# Editing a nanobody against a YHS domain-containing protein

The target was a YHS domain-containing protein from a Leptospiraceae bacterium, possibly one domain of a longer chain. Its site combined aromatic and charged side chains on loops and helices.

Target sequence: MRTILFTILLLSLSSAIGAREIYVKDGLGNSGYDVVSYFTDGKAIRGNPFYESKYLGVTWRFSSEANKKLFDANPEKYMPQYGGYCAWAVAEKDELYPTDPKAFAIKNGKLYLNYDEDVQSDWLEDAERFIQKADKNWKHHQ

Starting nanobody: QVQLQESGGGLVQAGGSLRLSCAASGSDSTLKIMGWYRQAPGKQREFVAISFDGGPRYAGSVKGRFTISRDNAKNTVYLQMNSLEPEDTAVYYCNVFWKTRDYWGQGTQVTVSA

Folding the sequences together gives this model.
Amino acid sequence: MRTILFTILLLSLSSAIGAREIYVKDGLGNSGYDVVSYFTDGKAIRGNPFYESKYLGVTWRFSSEANKKLFDANPEKYMPQYGGYCAWAVAEKDELYPTDPKAFAIKNGKLYLNYDEDVQSDWLEDAERFIQKADKNWKHHQ
Amino acid sequence: QVQLQESGGGLVQAGGSLRLSCAASGSDSTLKIMGWYRQAPGKQREFVAISFDGGPRYAGSVKGRFTISRDNAKNTVYLQMNSLEPEDTAVYYCNVFWKTRDYWGQGTQVTVSA
Repeated sequence: MRTILFTILLLSLSSAIGAREIYVKDGLGNSGYDVVSYFTDGKAIRGNPFYESKYLGVTWRFSSEANKKLFDANPEKYMPQYGGYCAWAVAEKDELYPTDPKAFAIKNGKLYLNYDEDVQSDWLEDAERFIQKADKNWKHHQ
Repeated sequence: QVQLQESGGGLVQAGGSLRLSCAASGSDSTLKIMGWYRQAPGKQREFVAISFDGGPRYAGSVKGRFTISRDNAKNTVYLQMNSLEPEDTAVYYCNVFWKTRDYWGQGTQVTVSA
């Protein structure tokens, strides 16, 4: 009753607005880390101010020109799920928590980020169930 | 381990202001996520505001009227509440997320009279 009633109201507002919640730190998506490098190199790499793109009103940095070009050609492929907010917190708390760019996983071609490595470890033990819960809950934040 | 002490609640007329404080102790490191929730009589506890690196965030009902801030040296979070309305009447709880657990204060009563 409690969360469901509040959740239903937020879903209605999110649908009417159409804007996406994106985690931004210091004006940068993903704390300035390269979202492409998770897919190409399997690790978190800091972006360079020389290689930037604007997407959905947010500045994204890349570690190379090649990665910037990959992002620009298909930004939705590299965008983190849940706007780059904590996948565990969306699933378990229905809340938008910050993320650590080093606490990541790629599942079924999608990038998931978590608050820290301890939360990431808990998330990985049941990732498919957390993803299903978070996908449902994420509608409340749009 | 983390202990939270709220203060600053009270009775205020509509249109008035209050400033809540929450001091955290018992942590061996800087707290990164601190926030405020509230619970009105007969209702469920609801989110008000949260402070984290890359924040803050606010509930839609308080955005533009409430401001969260923090003093990291004192592990203290504040809630400046302006343009208070009778609907803001509730017990306000401080919250900290630390080492995968939520910690809660005892709450402080805010009452806004018409």

All structures and binding effects here were computed, and none was tested experimentally. Numbering is sequential along each chain, not by an antibody scheme.

Initially, binder Ile33, Ile50 and Phe97 gathered around target Tyr97, while binder Tyr37 hydrogen-bonded to target Glu95. Each trial edited the best design so far, called the parent.

## Trial 1: Ser29Glu, Lys99Arg and Asp102Glu

With the parent as baseline, Ser29Glu, Lys99Arg and Asp102Glu sharply lowered predicted affinity. Of the original residues, only Asp102 in CDR3 had a steady contact, a salt bridge to target Lys93. The variant could not be placed reliably, so its contacts were unknown.

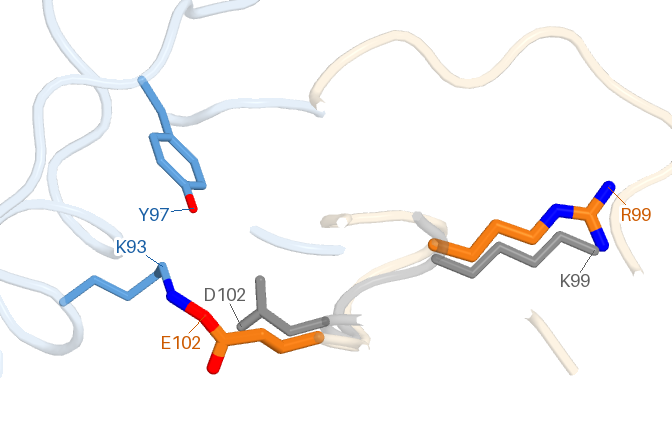
Asp102Glu and Lys99Arg with target Lys93 and Tyr97, showing old side chains in gray, new ones in orange and target residues in blue. These views use one predicted model apiece and draw its polar contacts as dashes; a bond that most other predictions lack is treated as absent in the text.

## Trial 2: Ser29Glu and Asp102Glu

The short version for Ser29Glu with Asp102Glu: likely much worse binding. Again no dependable complex emerged, so the loss did not require Lys99Arg. The added charge in CDR1 and the longer acid in CDR3 could not be told apart as causes.

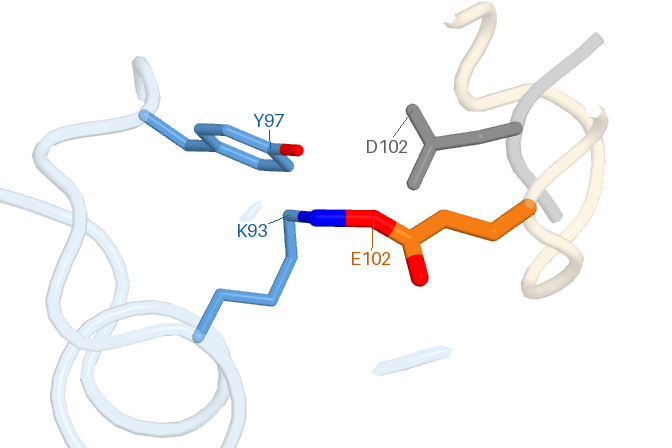
Asp102Glu with target Lys93 and Tyr97.

## Trial 3: Asp53Glu and Lys99Arg

The Asp53Glu, Lys99Arg mutant looked like a step backward in the predictions. In CDR2, Glu53 preserved the salt bridge to target Lys25 and the backbone hydrogen bond to target Tyr23, while position 99 still had no steady partner. Binder Phe52 lost its packing against Tyr23, a possible cause.

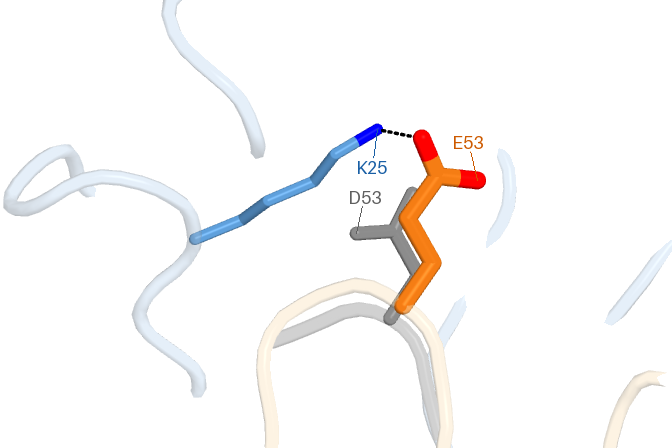
Asp53Glu with target Lys25.

## Trial 4: Lys32Val, Phe52His and Gly54Tyr

The Lys32Val, Phe52His, Gly54Tyr variant was predicted to bind far worse than the parent and found no convincing orientation. Phe52 had rested against target Tyr23 and Pro98, whereas Lys32 and Gly54 only grazed the surface. A more polar ring at 52 or crowding at 54 may have been responsible.

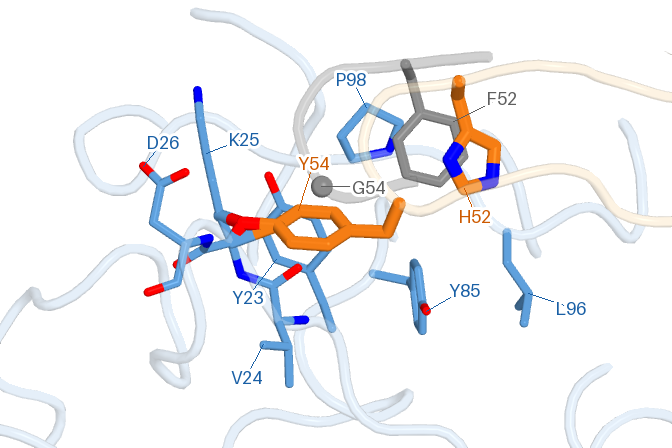
Gly54Tyr and Phe52His with target Tyr23, Val24, Lys25 and Pro98.

## Trial 5: Asp53Glu, Phe97Leu and Asp102Glu

The modeled complex suggested that Asp53Glu, Phe97Leu and Asp102Glu together tightened binding, and this became the parent. The nanobody shifted, with Glu53 leaving target Tyr23 and Lys25 for a backbone hydrogen bond to target Tyr115. In CDR3, Leu97 touched only target Trp88, where phenylalanine had also reached Tyr97 and Tyr115, and Glu102 kept the bridge to target Lys93.

Binder Phe52 moved from target Tyr23 onto Tyr97 and Tyr115, and binder Lys32 paired with target Asp116. The gain plausibly came from this reseating, though no single edit could be credited.

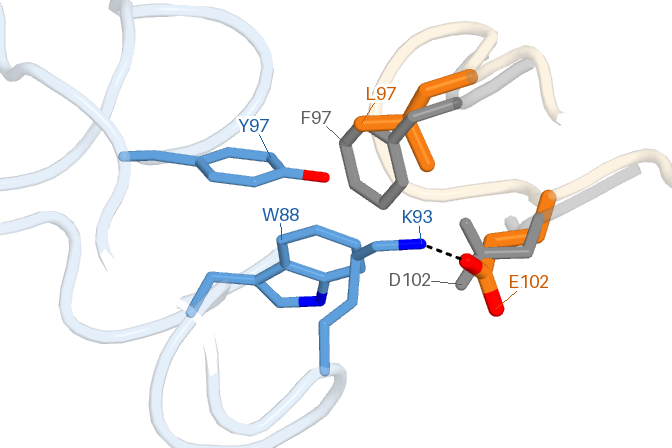
Phe97Leu and Asp102Glu with target Trp88, Lys93 and Tyr97, the old binder superimposed on the new pose.

## Trial 6: Lys99Arg

Lys99Arg likely made a better binder than the parent, and it was carried forward. Lysine had only brushed the target's helical Asp118, Val119 and Asp122, but arginine formed salt bridges to both aspartates. Its broad guanidinium group suits neighboring carboxylates, which had apparently been out of reach in trial 3. Binder Glu53 also gained a hydrogen bond to target Tyr115, while nearing the like-charged Asp116.

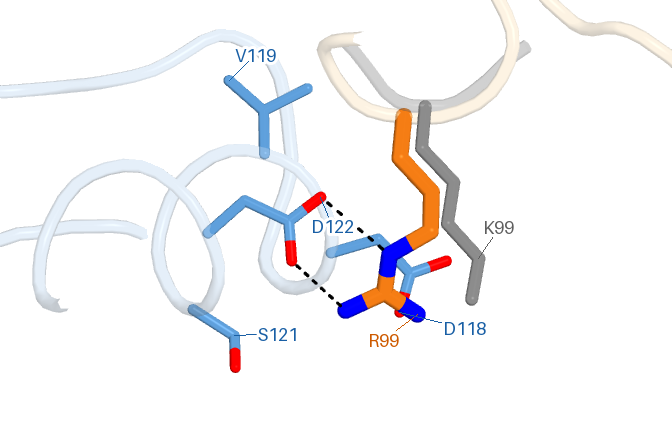
Lys99Arg with target Asp118, Val119, Ser121 and Asp122.

## Trial 7: Ile50Leu and Phe52Tyr

Relative to the parent, Ile50Leu with Phe52Tyr greatly lowered predicted affinity. Leu50 still lay against target Tyr97, but the ring at 52 lost that contact while keeping target Pro98 and Tyr115. Binder Glu53 also lost its new hydrogen bond. The added hydroxyl may have fitted poorly, though leucine could have contributed.

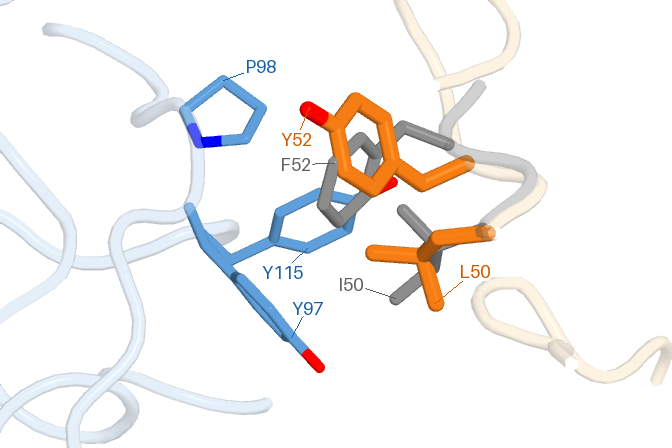
Phe52Tyr and Ile50Leu with target Tyr97, Pro98 and Tyr115.

## Trial 8: Asn95His, Thr100Glu and Glu102Ile

In short, Asn95His, Thr100Glu and Glu102Ile meant likely much worse binding, with no trustworthy pose. In the parent's CDR3, Asn95 and Glu102 both held target Lys93, while Thr100 lay against target Trp88 and Val119 and hydrogen-bonded to Asp122. Removing the lysine's charge partner and putting an acid near Asp122 could each have hurt.

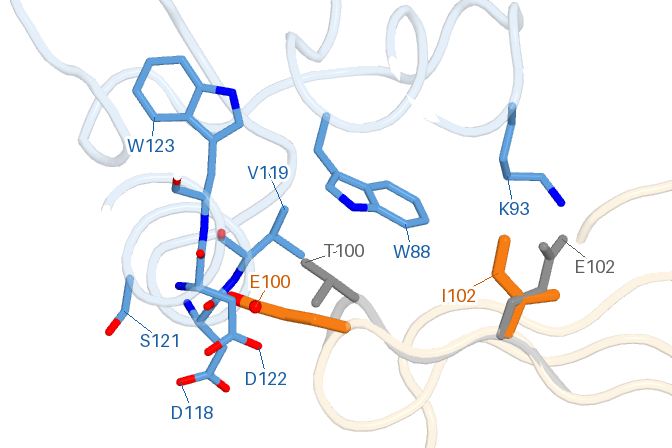
Thr100Glu and Glu102Ile with target Trp88, Lys93, Val119 and Asp122, the variant superimposed on the parent's pose.

## Trial 9: Arg57Met and Leu97Met

Honestly, the Arg57Met, Leu97Met mutant looked like a wash in the model, and the parent stayed. Met57 in CDR2 gave up arginine's hydrogen bond to the backbone of target Leu96. Met97 covered target Trp88 and Tyr97, as leucine by then did. A new salt bridge from binder Lys32 to target Asp118 may have offset the loss.

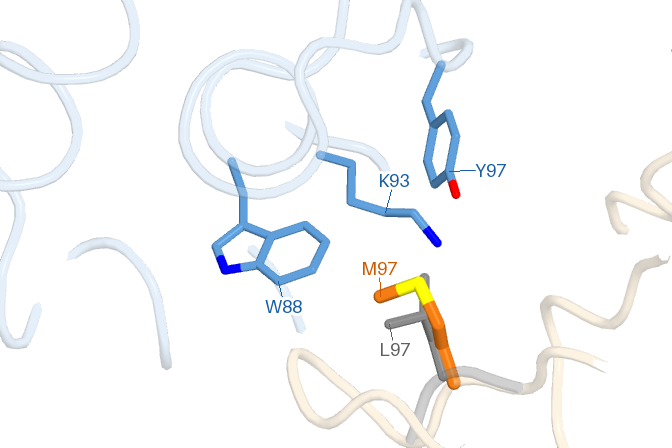
Leu97Met with target Trp88, Lys93 and Tyr97.

## Trial 10: Ile33Phe and Phe52Val

Against the parent, the Ile33Phe, Phe52Val variant's computed binding was far worse, and its placement was uncertain. Ile33 in CDR1 and Phe52 in CDR2 had both pressed on target Tyr97 and Tyr115. The replacements were still hydrophobic, suggesting that shape mattered here.

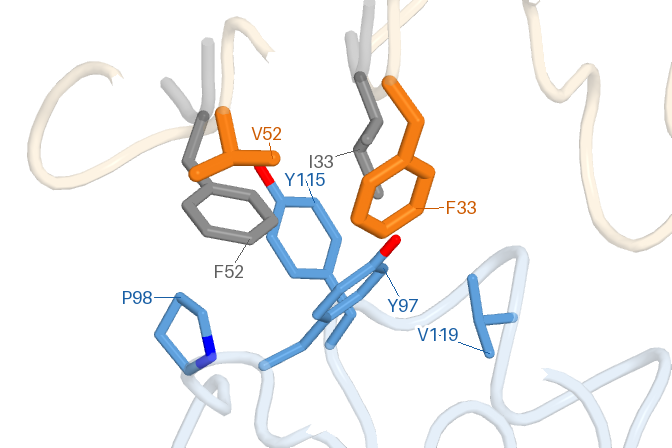
Ile33Phe and Phe52Val with target Tyr97, Pro98 and Tyr115.

## Trial 11: Arg99Gly

Modeling suggested that Arg99Gly loosened binding. The salt bridges to target Asp118 and Asp122 disappeared, as did binder Glu53's side-chain bond to target Tyr115. A new backbone hydrogen bond between binder Thr100 and Asp122 apparently could not replace them.

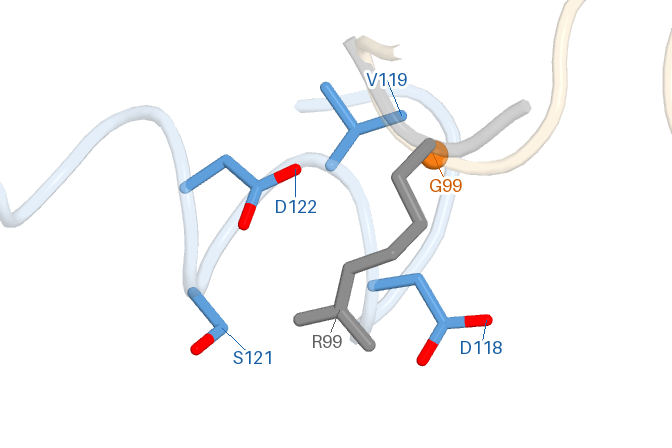
Arg99Gly with target Asp118, Val119, Ser121 and Asp122.

## Trial 12: Glu53Tyr

Glu53Tyr gave a likely poorer binder than the parent. Tyrosine leaned on target Tyr115, kept the backbone hydrogen bond and removed the like charge near target Asp116, but it lost glutamate's side-chain bond to Tyr115. That bond may have been worth more than the relief of repulsion.

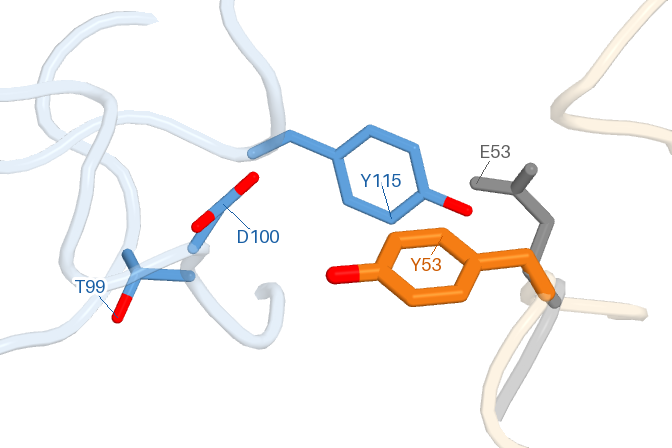
Glu53Tyr with target Thr99, Asp100 and Tyr115.

## Trial 13: Phe52Val, Arg99Ile and Thr100Leu

Phe52Val, Arg99Ile and Thr100Leu dropped predicted affinity far below the parent's, leaving no credible pose. The edits removed the ring against target Tyr97, Pro98 and Tyr115, the charge facing Asp118 and Asp122, and the hydroxyl bonded to Asp122. Any of these losses could have contributed.

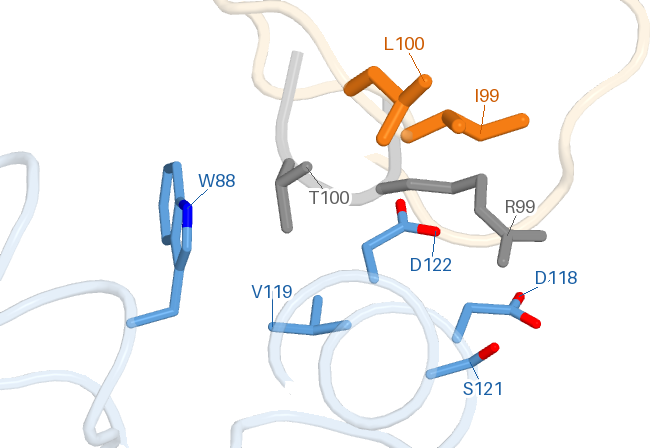
Thr100Leu and Arg99Ile with target Trp88, Asp118, Val119 and Asp122, the variant superimposed on the parent's pose.

## Trial 14: Gly54Gln and Leu97Ile

The short version for Gly54Gln with Leu97Ile: likely better binding, and both were kept. Where glycine had no steady contact, Gln54 reached target Pro98 and Tyr115 and hydrogen-bonded to the latter. Ile97 retained target Trp88 and Tyr97 and added Lys93, perhaps because it branches nearer the backbone. Either edit could have supplied the gain, which came although binder Thr100 lost its hydrogen bond to target Asp122.

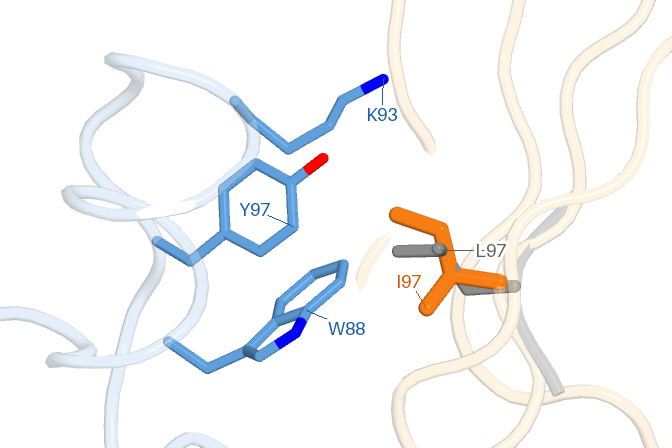
Leu97Ile with target Trp88, Lys93 and Tyr97.

## Trial 15: Ile33Thr

The Ile33Thr mutant looked like a setback for predicted binding. The smaller, polar threonine only skimmed target Tyr97 and Tyr115, where isoleucine had packed, and binder Glu53 lost its side-chain bond to Tyr115. These rings seemed to need a fuller nonpolar partner.

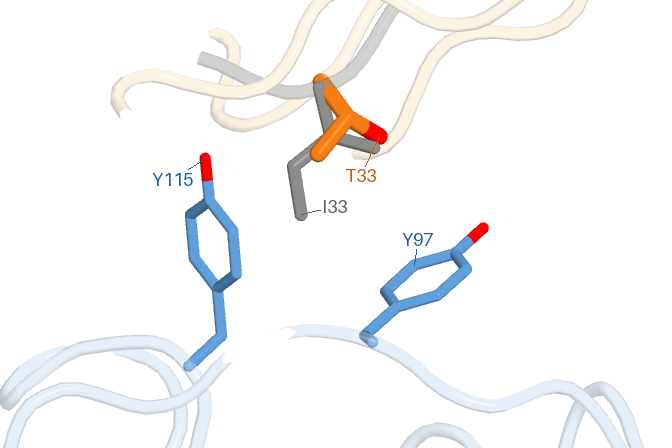
Ile33Thr with target Tyr97 and Tyr115.

## Trial 16: Ile50Leu, Arg57Lys and Ile97Pro

The Ile50Leu, Arg57Lys, Ile97Pro variant's modeled binding was judged worse than the parent's. Leu50 and Lys57 preserved the contacts with target Tyr97 and Leu96, respectively, but Pro97 no longer reached target Lys93. Binder Thr100 traded target Val119 for Phe130, hinting that proline's constrained backbone had altered CDR3, though that edit was not isolated.

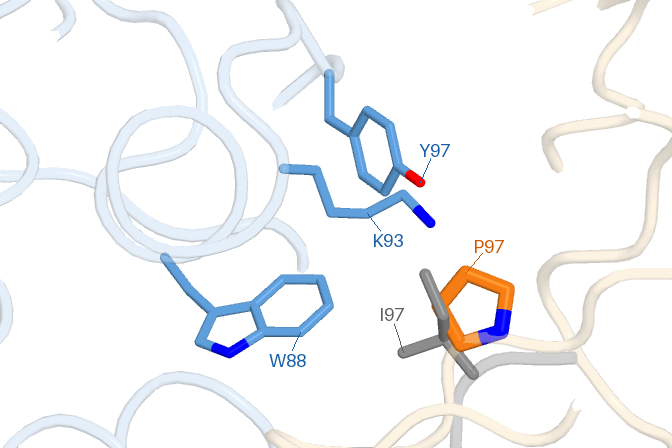
Ile97Pro with target Trp88, Lys93 and Tyr97.

## Trial 17: Arg99Lys and Glu102Asp

The modeled complex suggested that Arg99Lys with Glu102Asp loosened binding versus the parent. Lys99 touched target Asp122 but made neither of arginine's salt bridges. Asp102 still paired with target Lys93, although binder Tyr37 lost its hydrogen bond to that lysine. Conserving charge was apparently not enough.

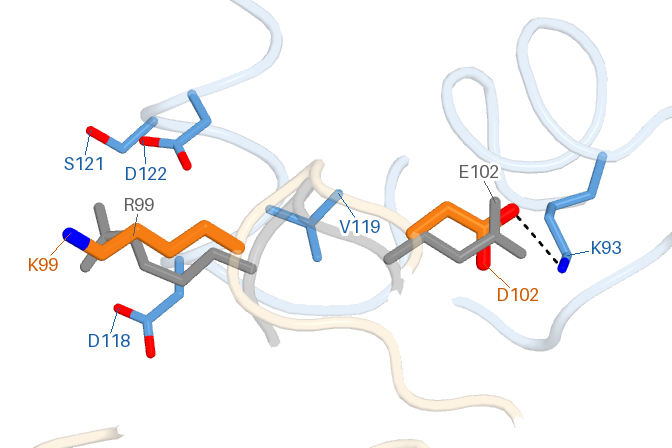
Arg99Lys and Glu102Asp with target Lys93, Asp118 and Asp122.

## What this target wants

The best design came from trial 14 and was predicted to bind far better than the start, with a confidently modeled interface. It carried Asp53Glu, Gly54Gln, Phe97Ile, Lys99Arg and Asp102Glu.

Final nanobody: QVQLQESGGGLVQAGGSLRLSCAASGSDSTLKIMGWYRQAPGKQREFVAISFEQGPRYAGSVKGRFTISRDNAKNTVYLQMNSLEPEDTAVYYCNVIWRTREYWGQGTQVTVSA

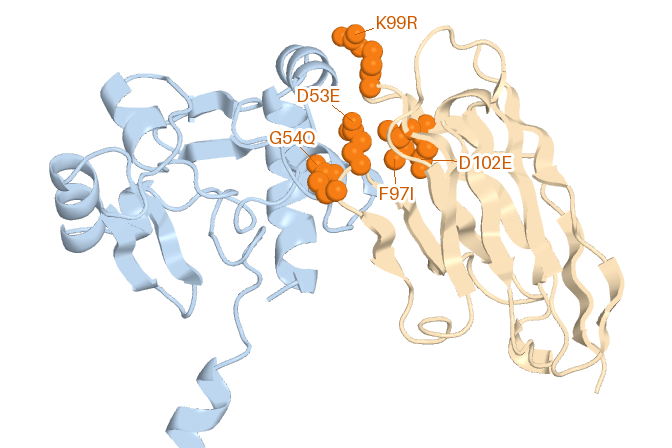
The final complex, with the target pale blue, the binder pale orange and side chains that differ from the start as orange spheres.

The predictions favored closely fitted nonpolar side chains over target Tyr97, Pro98 and Tyr115, supplied by binder Ile33, Ile50 and Phe52, with a medium-sized one at binder position 97 against target Trp88. Around these, binder Glu53 and Gln54 hydrogen-bonded to target Tyr115, binder Lys32 paired with target Asp116, and binder Tyr37, Asn95 and Glu102 held target Lys93. The best-isolated preference was for arginine at binder position 99, spanning target Asp118 and Asp122.

In the binder, the predictions disfavored threonine at 33, tyrosine at 53 and losing Arg99. Every variant that replaced Phe52 or Thr100 was predicted to bind far worse, always alongside other edits, so the cautious choice would be to keep both.